The target is a bacterial transcriptional regulator, possibly a single domain of it.

Target sequence: MNAFAALADPTRLRIVEMLAAGERGAGEIAGEFAMSGPAVSQHLKVLREAGLITVRPEAQRRIYTLDRKGFDAMDEWLRRIRRFWGGRLDELERQLRAAPPPTDTGPTDTGETP

Starting binder, a 72-residue minibinder: SFRKWLLELFIDYLAEAAMLMKKGGGDNPELAKALKEFLSKPYKNDEERFEKASELIEKYAKDLEEIFKKLQ

Backbone model:
Amino acid sequence: MNAFAALADPTRLRIVEMLAAGERGAGEIAGEFAMSGPAVSQHLKVLREAGLITVRPEAQRRIYTLDRKGFDAMDEWLRRIRRFWGGRLDELERQLRAAPPPTDTGPTDTGETP
Amino acid sequence: SFRKWLLELFIDYLAEAAMLMKKGGGDNPELAKALKEFLSKPYKNDEERFEKASELIEKYAKDLEEIFKKLQ
């Protein structure tokens, strides 16, 4: 599944965030990003092929909506991998996810070397 | 928020890939080094971390997919 790569693009992320707030037509999306219709269509194609958005016709418009199933699949897929590997992955992930907070509390030094 | 949720998902994705590479899930030392550096490096805020996570996922998209294919 390539949904992670589809969302790694800043423009596609903003499109998804816009659609999370409500469905949109292609023209509405293009207007928000000051980009050409073809450029928007290419981003929408990538997102649709990754299963993250759907399109339906409505009169003479195409209306785009988030596809919750694609996001649930990303989350479920990671959970399945974690269950398969058990507690060993949980321990490594815990250490790796302990990336330091903002600098207002100082840097973390757990496991880091100069 | 949605972006914070997605950041955590991106971190999980990269962390799982790093773990699998450590268990012999591939022969890509460049990616392994990049993942280790990303996951251990301090970042000043979630936006900076998200931008780097996104960069890695885009750059190594095919390699990451191959790592996870070995579980299927």
């Amino acid at each position: 599944m390539n949904a992670f790569a589809a969302l790694a693009d800043p423009t596609r992320l903003r499109i998804v965030e816009m659609l999370a707030a409500g469905e949109r037509g292609a023209g509405e999306i293009a207007g928000e990003f000051a980009m050409s219709g073809p450029a928007v269509s290419q981003h929408l194609k990538v997102l649709r092929e990754a299963g993250l958005i759907t399109v339906r016709p409505e009169a003479q418009r195409r209306i785009y909506t988030l596809d919750r199933k694609g996001f649930d699949a990303m989350d479920e897929w990671l959970r399945r991998i974690r269950r398969f590997w058990g507690g060993r992955l949980d321990e490594l992930e815990r250490q790796l996810r302990a990336a330091p907070p903002p600098t207002d509390t100082g840097p973390t030094d757990t496991g880091e070397t100069p | 928020s949605f972006r914070k949720w997605l950041l955590e998902l991106f971190i999980d994705y990269l962390a799982e890939a790093a773990m699998l590479m450590k268990k012999g899930g591939g022969d890509n030392p460049e990616l392994a080094k990049a993942l280790k550096e990303f996951l251990s490096k301090p970042y000043k805020n979630d936006e900076e971390r998200f931008e780097k996570a996104s960069e890695l996922i885009e750059k190594y998209a095919k390699d990451l997919e191959e790592i996870f294919k070995k579980l299927q």

No binder described here was made or tested; the structures are computed models, and every effect on binding is a prediction.

The first variant, Y13W/R49I, scored far below the starting design, which remained the working design. In the binder's first helix, Y13 had packed against the target's F4, W77 and L78, while R49, at the start of helix 3, had no steady contact. With both mutations the model could not place the complex reliably, so there are no new contacts to read. The bulkier tryptophan may not fit where tyrosine sat, though R49I changed alongside it.

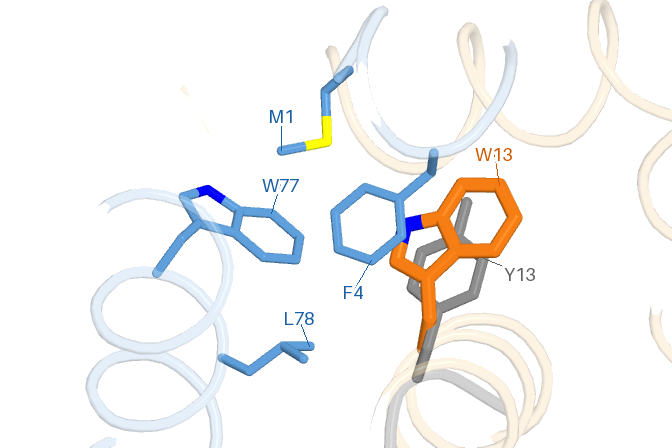
Close-up of Y13W with the target's M1, F4, W77 and L78; the old side chain is gray, the new one orange and the target's residues blue. Throughout, dashed lines are the polar contacts of just the one model drawn; the text goes by what most predictions agree on, which may be fewer bonds.

Next came K41V/E65I, which scored level with the working design and was not carried forward. K41 sits in a loop and touched nothing steadily before or after. E65, on helix 3, had hydrogen-bonded to the target's N2 and packed against it; I65 kept only the packing. Elsewhere, binder F2 gained a contact with target A20. Greasy contact may have made up for the lost polar one.

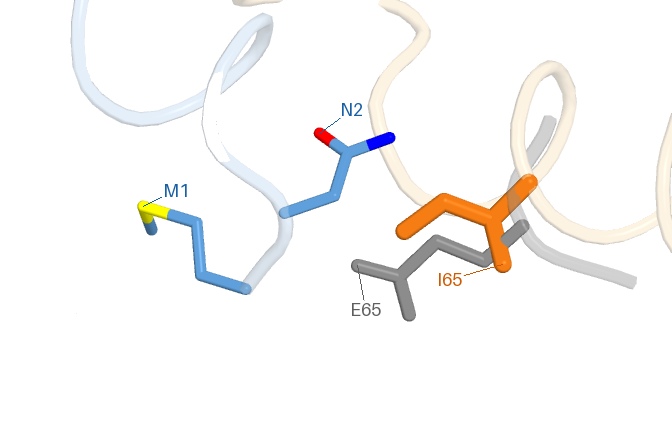
Close-up of E65I beside the target's M1 and N2.

The variant L6I/L39F was predicted to boost binding, and both mutations were carried forward. On helix 1, I6 packed on the target's L7 just as L6 had. On helix 2, L39 had made no steady contact, whereas F39 reached the target's L96. The binder also shifted in its modelled pose, and F2 packed on A20. The larger aromatic ring at position 39 may have helped by adding contact, but the pair doesn't show which mutation mattered.

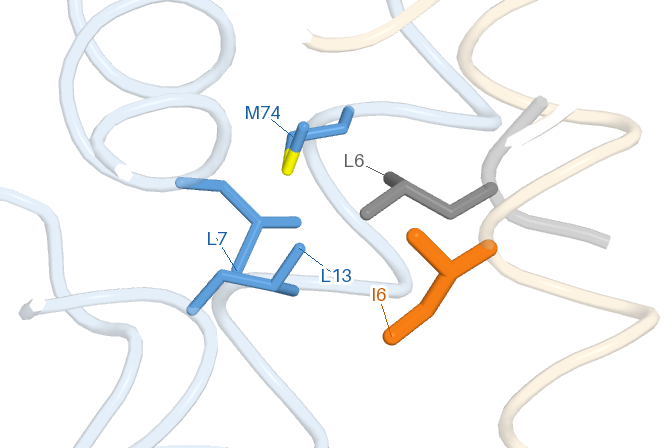
Close-up of L6I with the target's L7, L13 and M74.

With A18I/F68W, the score fell far below that of the working design, which was kept. A18, on helix 1, had no steady target contact, and neither did I18. On helix 3, W68 still packed on the target's W77 and I81, as F68 had. Yet the pose moved: binder Y13 lost L78, L71 lost W85, and K23 was no longer close to the like-charged R88. The larger tryptophan may have forced that shift, although I18 cannot be excluded.

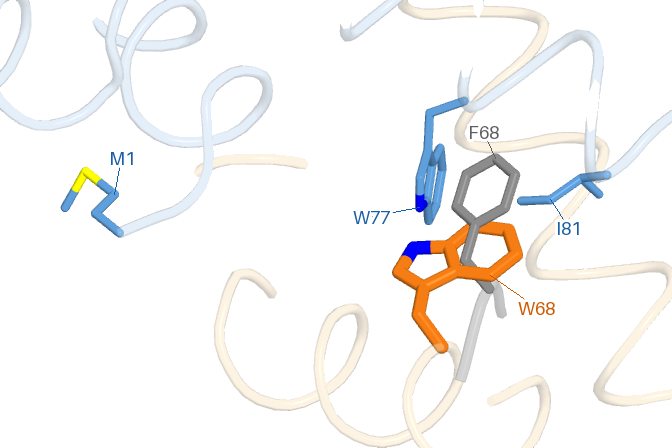
Close-up of F68W with the target's M1, W77 and I81.

M19I/E58A ranked higher than the working design and replaced it. I19, on helix 1, packed on the target's L89 and L92, just as M19 had. On helix 3, E58 had placed its negative charge near the target's D9; A58 removed that charge and only grazed A8. Binder D12 also no longer sat near the like-charged E93. Relief of repulsion is a reasonable explanation, but the contribution of M19I was not separated.

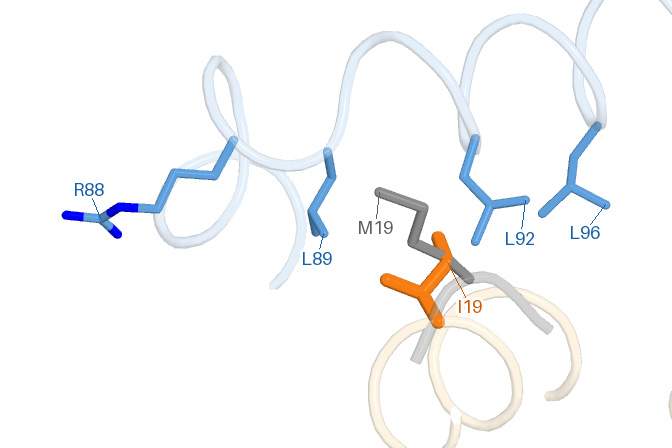
Close-up of M19I with the target's R88, L89, L92 and L96.

In L9V/E65D, two side chains were shortened, and the variant was inferior by the score, so neither mutation was kept. L9, on helix 1, had packed on the target's M74 and D75; V9 met F4 and L78 instead. E65 had hydrogen-bonded to both the side chain and the backbone of N2, but D65 made only a glancing contact there. Binder L71 also lost F84. Aspartate's shorter reach probably explains the lost hydrogen bonds, though not necessarily the whole drop.

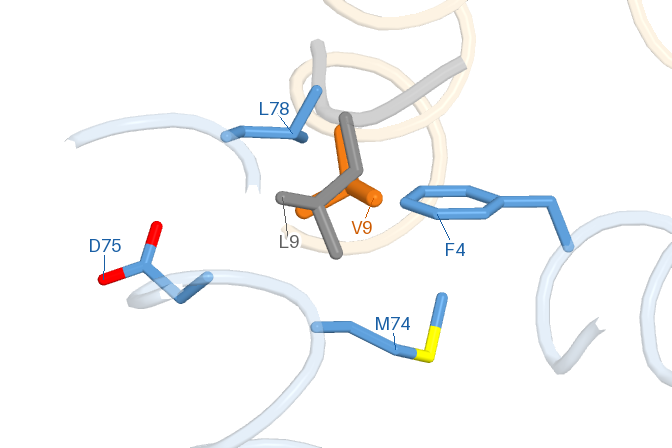
Close-up of L9V with the target's F4, M74, D75 and L78.

A15N/L20F made no real difference to the score, and the working design stayed in place. Both positions are on helix 1. A15 had only brushed the target's L96, and N15 had no steady contact. F20 packed on W85, as L20 had. The pose shifted, with binder I19 gaining W85 and F39 losing L96. Leucine and phenylalanine are both hydrophobic, which may be why either could serve against W85.

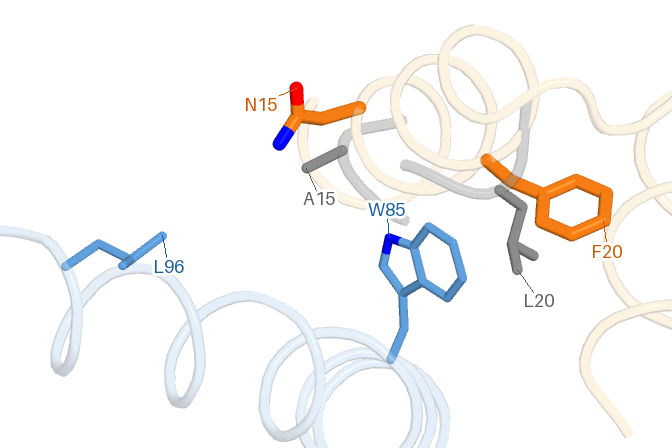
Close-up of L20F and A15N with the target's W85 and L96.

F10W/S54I was predicted to diminish binding strongly, and the working design was retained. On helix 1, W10 kept F10's packing on the target's F4, L7 and A8 and added a hydrogen bond to the backbone of F4. On helix 3, I54 packed on A8, as S54 had. Meanwhile, binder I6 lost L7, I57 lost F4, and D12 came close to the like-charged E93. Both new side chains are larger, so crowding around A8 is possible; the extra hydrogen bond evidently did not compensate.

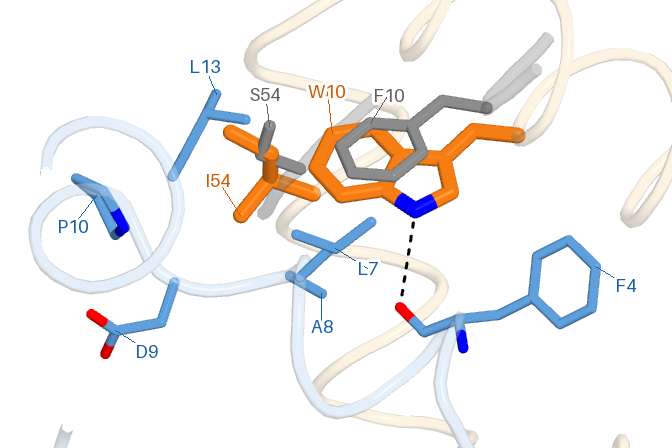
Close-up of F10W and S54I with the target's F4, L7, A8, D9, P10 and L13.

The triple variant F2I/W5R/A18L, all on helix 1, scored above the working design, and its three mutations were carried forward. F2 had packed on the target's V16, A20, L66 and F71; I2 packed on E17, A20 and F71. W5 had touched only F71, whereas R5 kept that contact and formed salt bridges with D72 and D75, despite lying near the like-charged R68. Neither A18 nor L18 made a steady contact. Binder I6 gained F71 and A58 gained A8, while S54 lost A8 and E65 lost its bond to the backbone of N2. Arginine's charge suits the two aspartates, a likely but unisolated source of the gain.

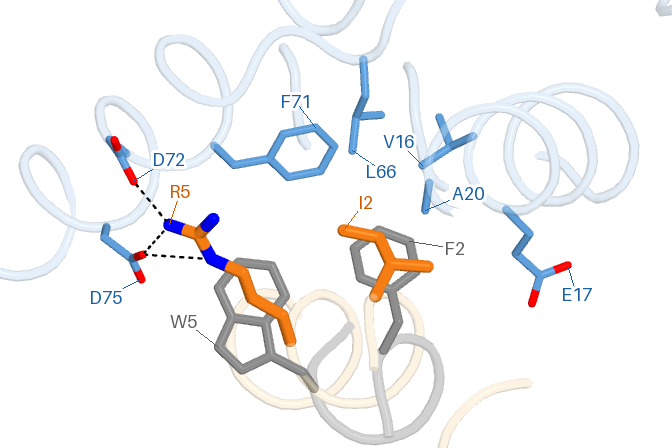
Close-up of F2I and W5R with the target's V16, E17, A20, L66, F71, D72 and D75.

I6F/I57V ranked far lower than this new working design, which was left unchanged. I6 had packed on the target's L7, L13 and F71; F6 kept the two leucines but exchanged F71 for V16. On helix 3, V57 held the same F4 and A8 contacts as I57. Binder I2 and R5 both lost F71, and L9 lost D75. New contacts included a salt bridge from D12 to R97, but also E16 near the like-charged E93. The bulkier ring at position 6 may have disturbed the packing around F71, though I57V remains a possible contributor.

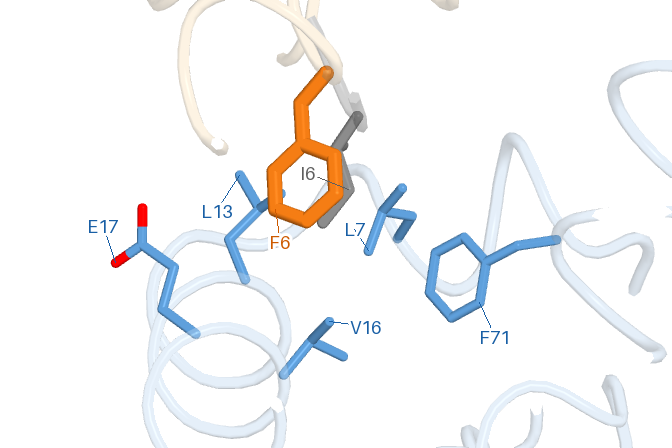
Close-up of I6F with the target's L7, L13, V16, E17 and F71.

For R49K/L71A, the score was essentially unchanged, and neither mutation was adopted. Both lie on helix 3. R49 had no steady contact, and K49 only grazed the target's P101. L71 had barely met W85; A71 lightly touched F84 and W85. Binder D12 lost L78 and E16 lost I81. With so little contact at either site beforehand, there was probably little to lose.

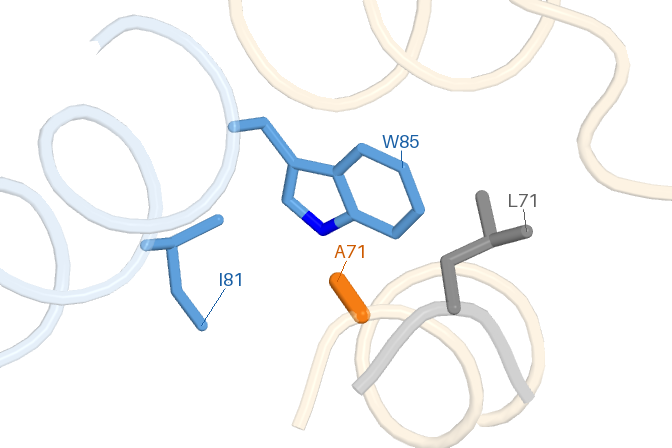
Close-up of L71A with the target's I81 and W85.

E16W/K22S, both on helix 1, also ranked on a par with the working design, which was not replaced. E16 had packed on the target's I81 and formed a salt bridge with R82. W16 gave up the salt bridge but packed on I81, R82 and W85. K22 had no steady contact, and S22 just touched L92, while binder A58 lost A8. Broader aromatic packing may have offset the missing charge pair.

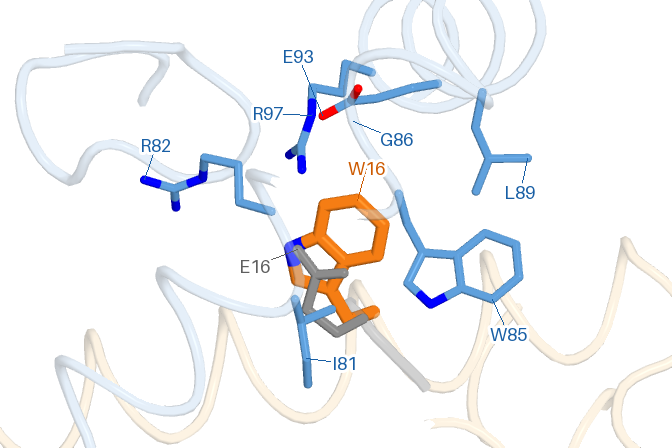
Close-up of E16W with the target's I81, R82, W85, G86, L89, E93 and R97.

Y13L/L71Y came out far inferior by the score, leaving the working design as it was. Y13 had hydrogen-bonded to the target's N2 and packed on F4 and W77. L13 kept both packing contacts and added M1 and L78, but lost the hydrogen bond. On helix 3, Y71 packed more firmly on W85 than L71 had. Binder E65 gave up N2 for M1, D12 gained a salt bridge with R97, and I19 gained E93. Leucine has no hydroxyl group, so the loss of polar contact at N2 may matter, though L71Y could also contribute.

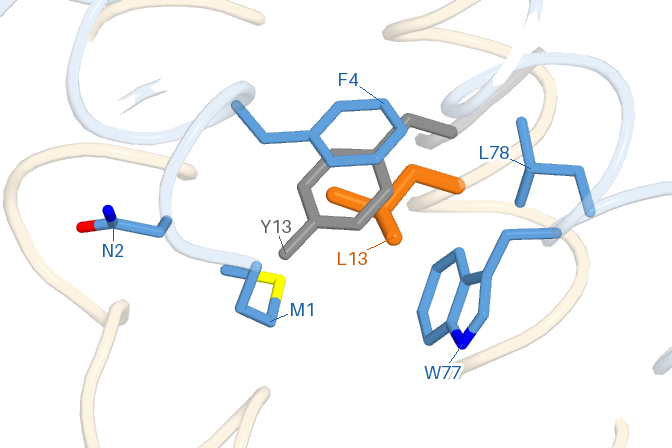
Close-up of Y13L with the target's M1, N2, F4, W77 and L78.

The variant R5L/Y13I/I57P scored far below the working design, and none of it was kept. It altered three contact positions: R5, with its salt bridges to the target's D72 and D75; Y13, beside N2, F4 and W77; and I57, against F4 and A8. The model gave no trustworthy placement, so the new contacts are unknown. Proline fits poorly within a helix, which makes I57P a plausible contributor, but the three effects cannot be separated.

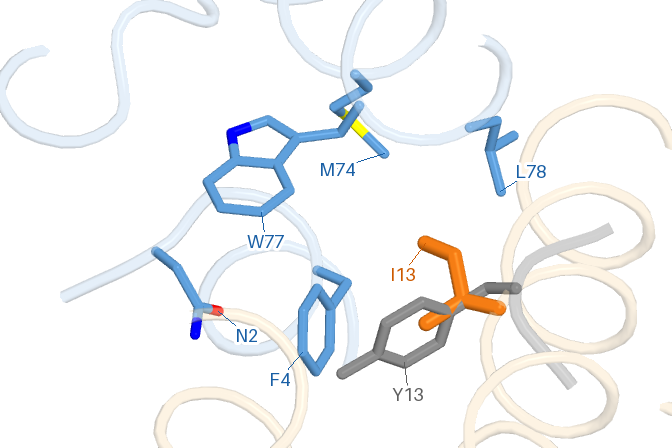
Close-up of Y13I with the target's N2, F4, M74, W77 and L78.

R3V/L9E, on helix 1, was predicted to diminish binding greatly, and the working design stood. R3 had packed on the target's E17 and formed a salt bridge with it, while L9 had packed on M74 and D75. Again the complex could not be modelled with confidence. Charge offers a likely reason: valine cannot pair with E17, and glutamate brings a negative charge to a site beside D75.

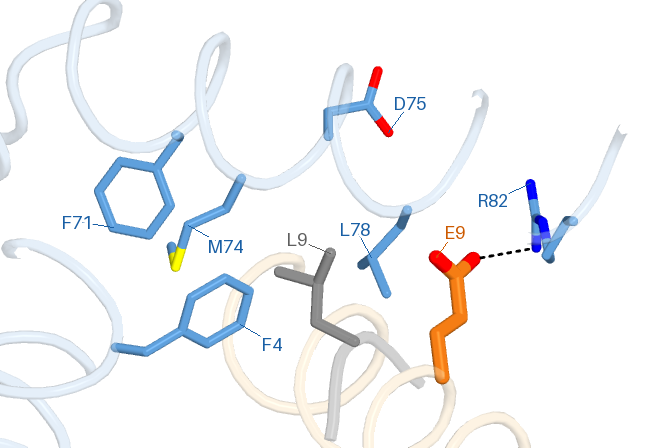
Close-up of L9E with the target's F4, F71, M74, D75, L78 and R82.

I2R/R5F/Y13F, again on helix 1, ranked far lower than the working design and was not carried forward. I2 had packed on the target's E17, A20 and F71, R5 had paired with D72 and D75, and Y13 had bonded to N2 while packing on F4 and W77. No dependable pose emerged. Phenylalanine at position 5 cannot form the salt bridges that arginine made, a probable cost, but the other two mutations may share the blame.

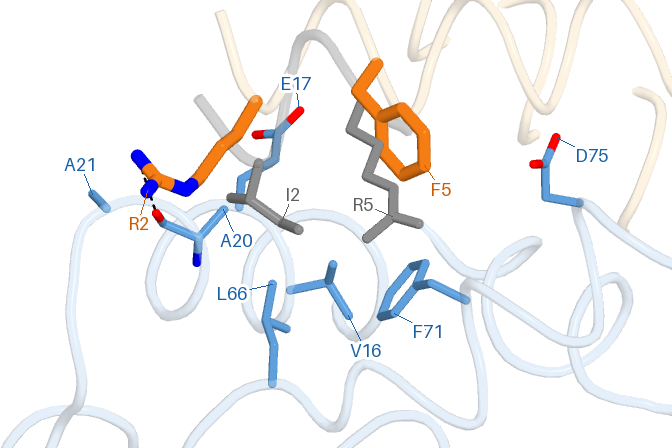
Close-up of I2R and R5F with the target's V16, E17, A20, A21, L66, F71 and D75.

The best design overall was therefore the one completed by F2I/W5R/A18L, which also carries L6I, L39F, M19I and E58A. It scored far above the starting design, and its interface was modelled with confidence.

Final binder: SIRKRILELFIDYLAEALILMKKGGGDNPELAKALKEFFSKPYKNDEERFEKASELIAKYAKDLEEIFKKLQ

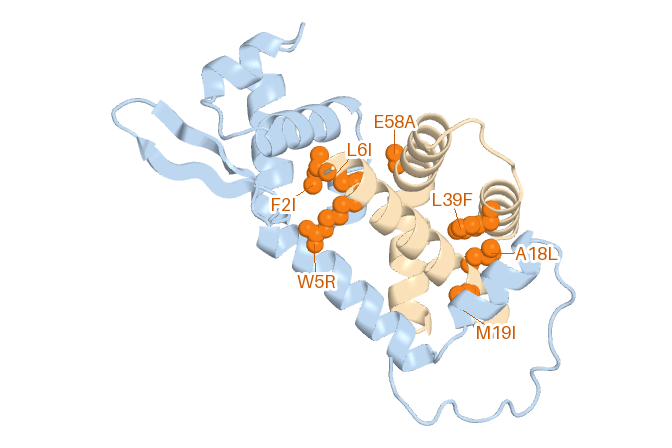
The whole final complex, with the target pale blue, the binder pale orange and the side chains that differ from the start shown as orange spheres.

The predictions favor a binder whose first helix carries most of the interface, supported by helix 3. Against the target's F4, L7, L13, F71 and W77, they favor well-fitted hydrophobic side chains: I2, I6, L9 and F10 on helix 1, and F50, I57 and F68 on helix 3. Larger aromatics at positions 6, 10 and 68 all appeared in much weaker variants, though never alone. Y13 looks especially worth keeping: tryptophan, leucine, isoleucine and phenylalanine each came with a large predicted loss, always alongside other mutations.

Charge should complement the target. Positive side chains suit position 3, facing E17, and position 5, facing D72 and D75; negative ones at 12 and 16 can pair with R82. The pairing at 16 seems replaceable, since E16W/K22S held level. At position 65, glutamate can bond to N2, but isoleucine was tolerated in its pair, while the shorter aspartate appeared in a weaker one. Positions 20 and 71 also accepted some changes without a net effect, although paired mutations can hide opposing effects.

What to avoid is negative charge near D9 or D75, loss of the positive charges at 3 and 5, proline within helix 3, and added bulk where the packing is already close. Because most of these mutations were tried in combination, each is best treated as a lead to test singly.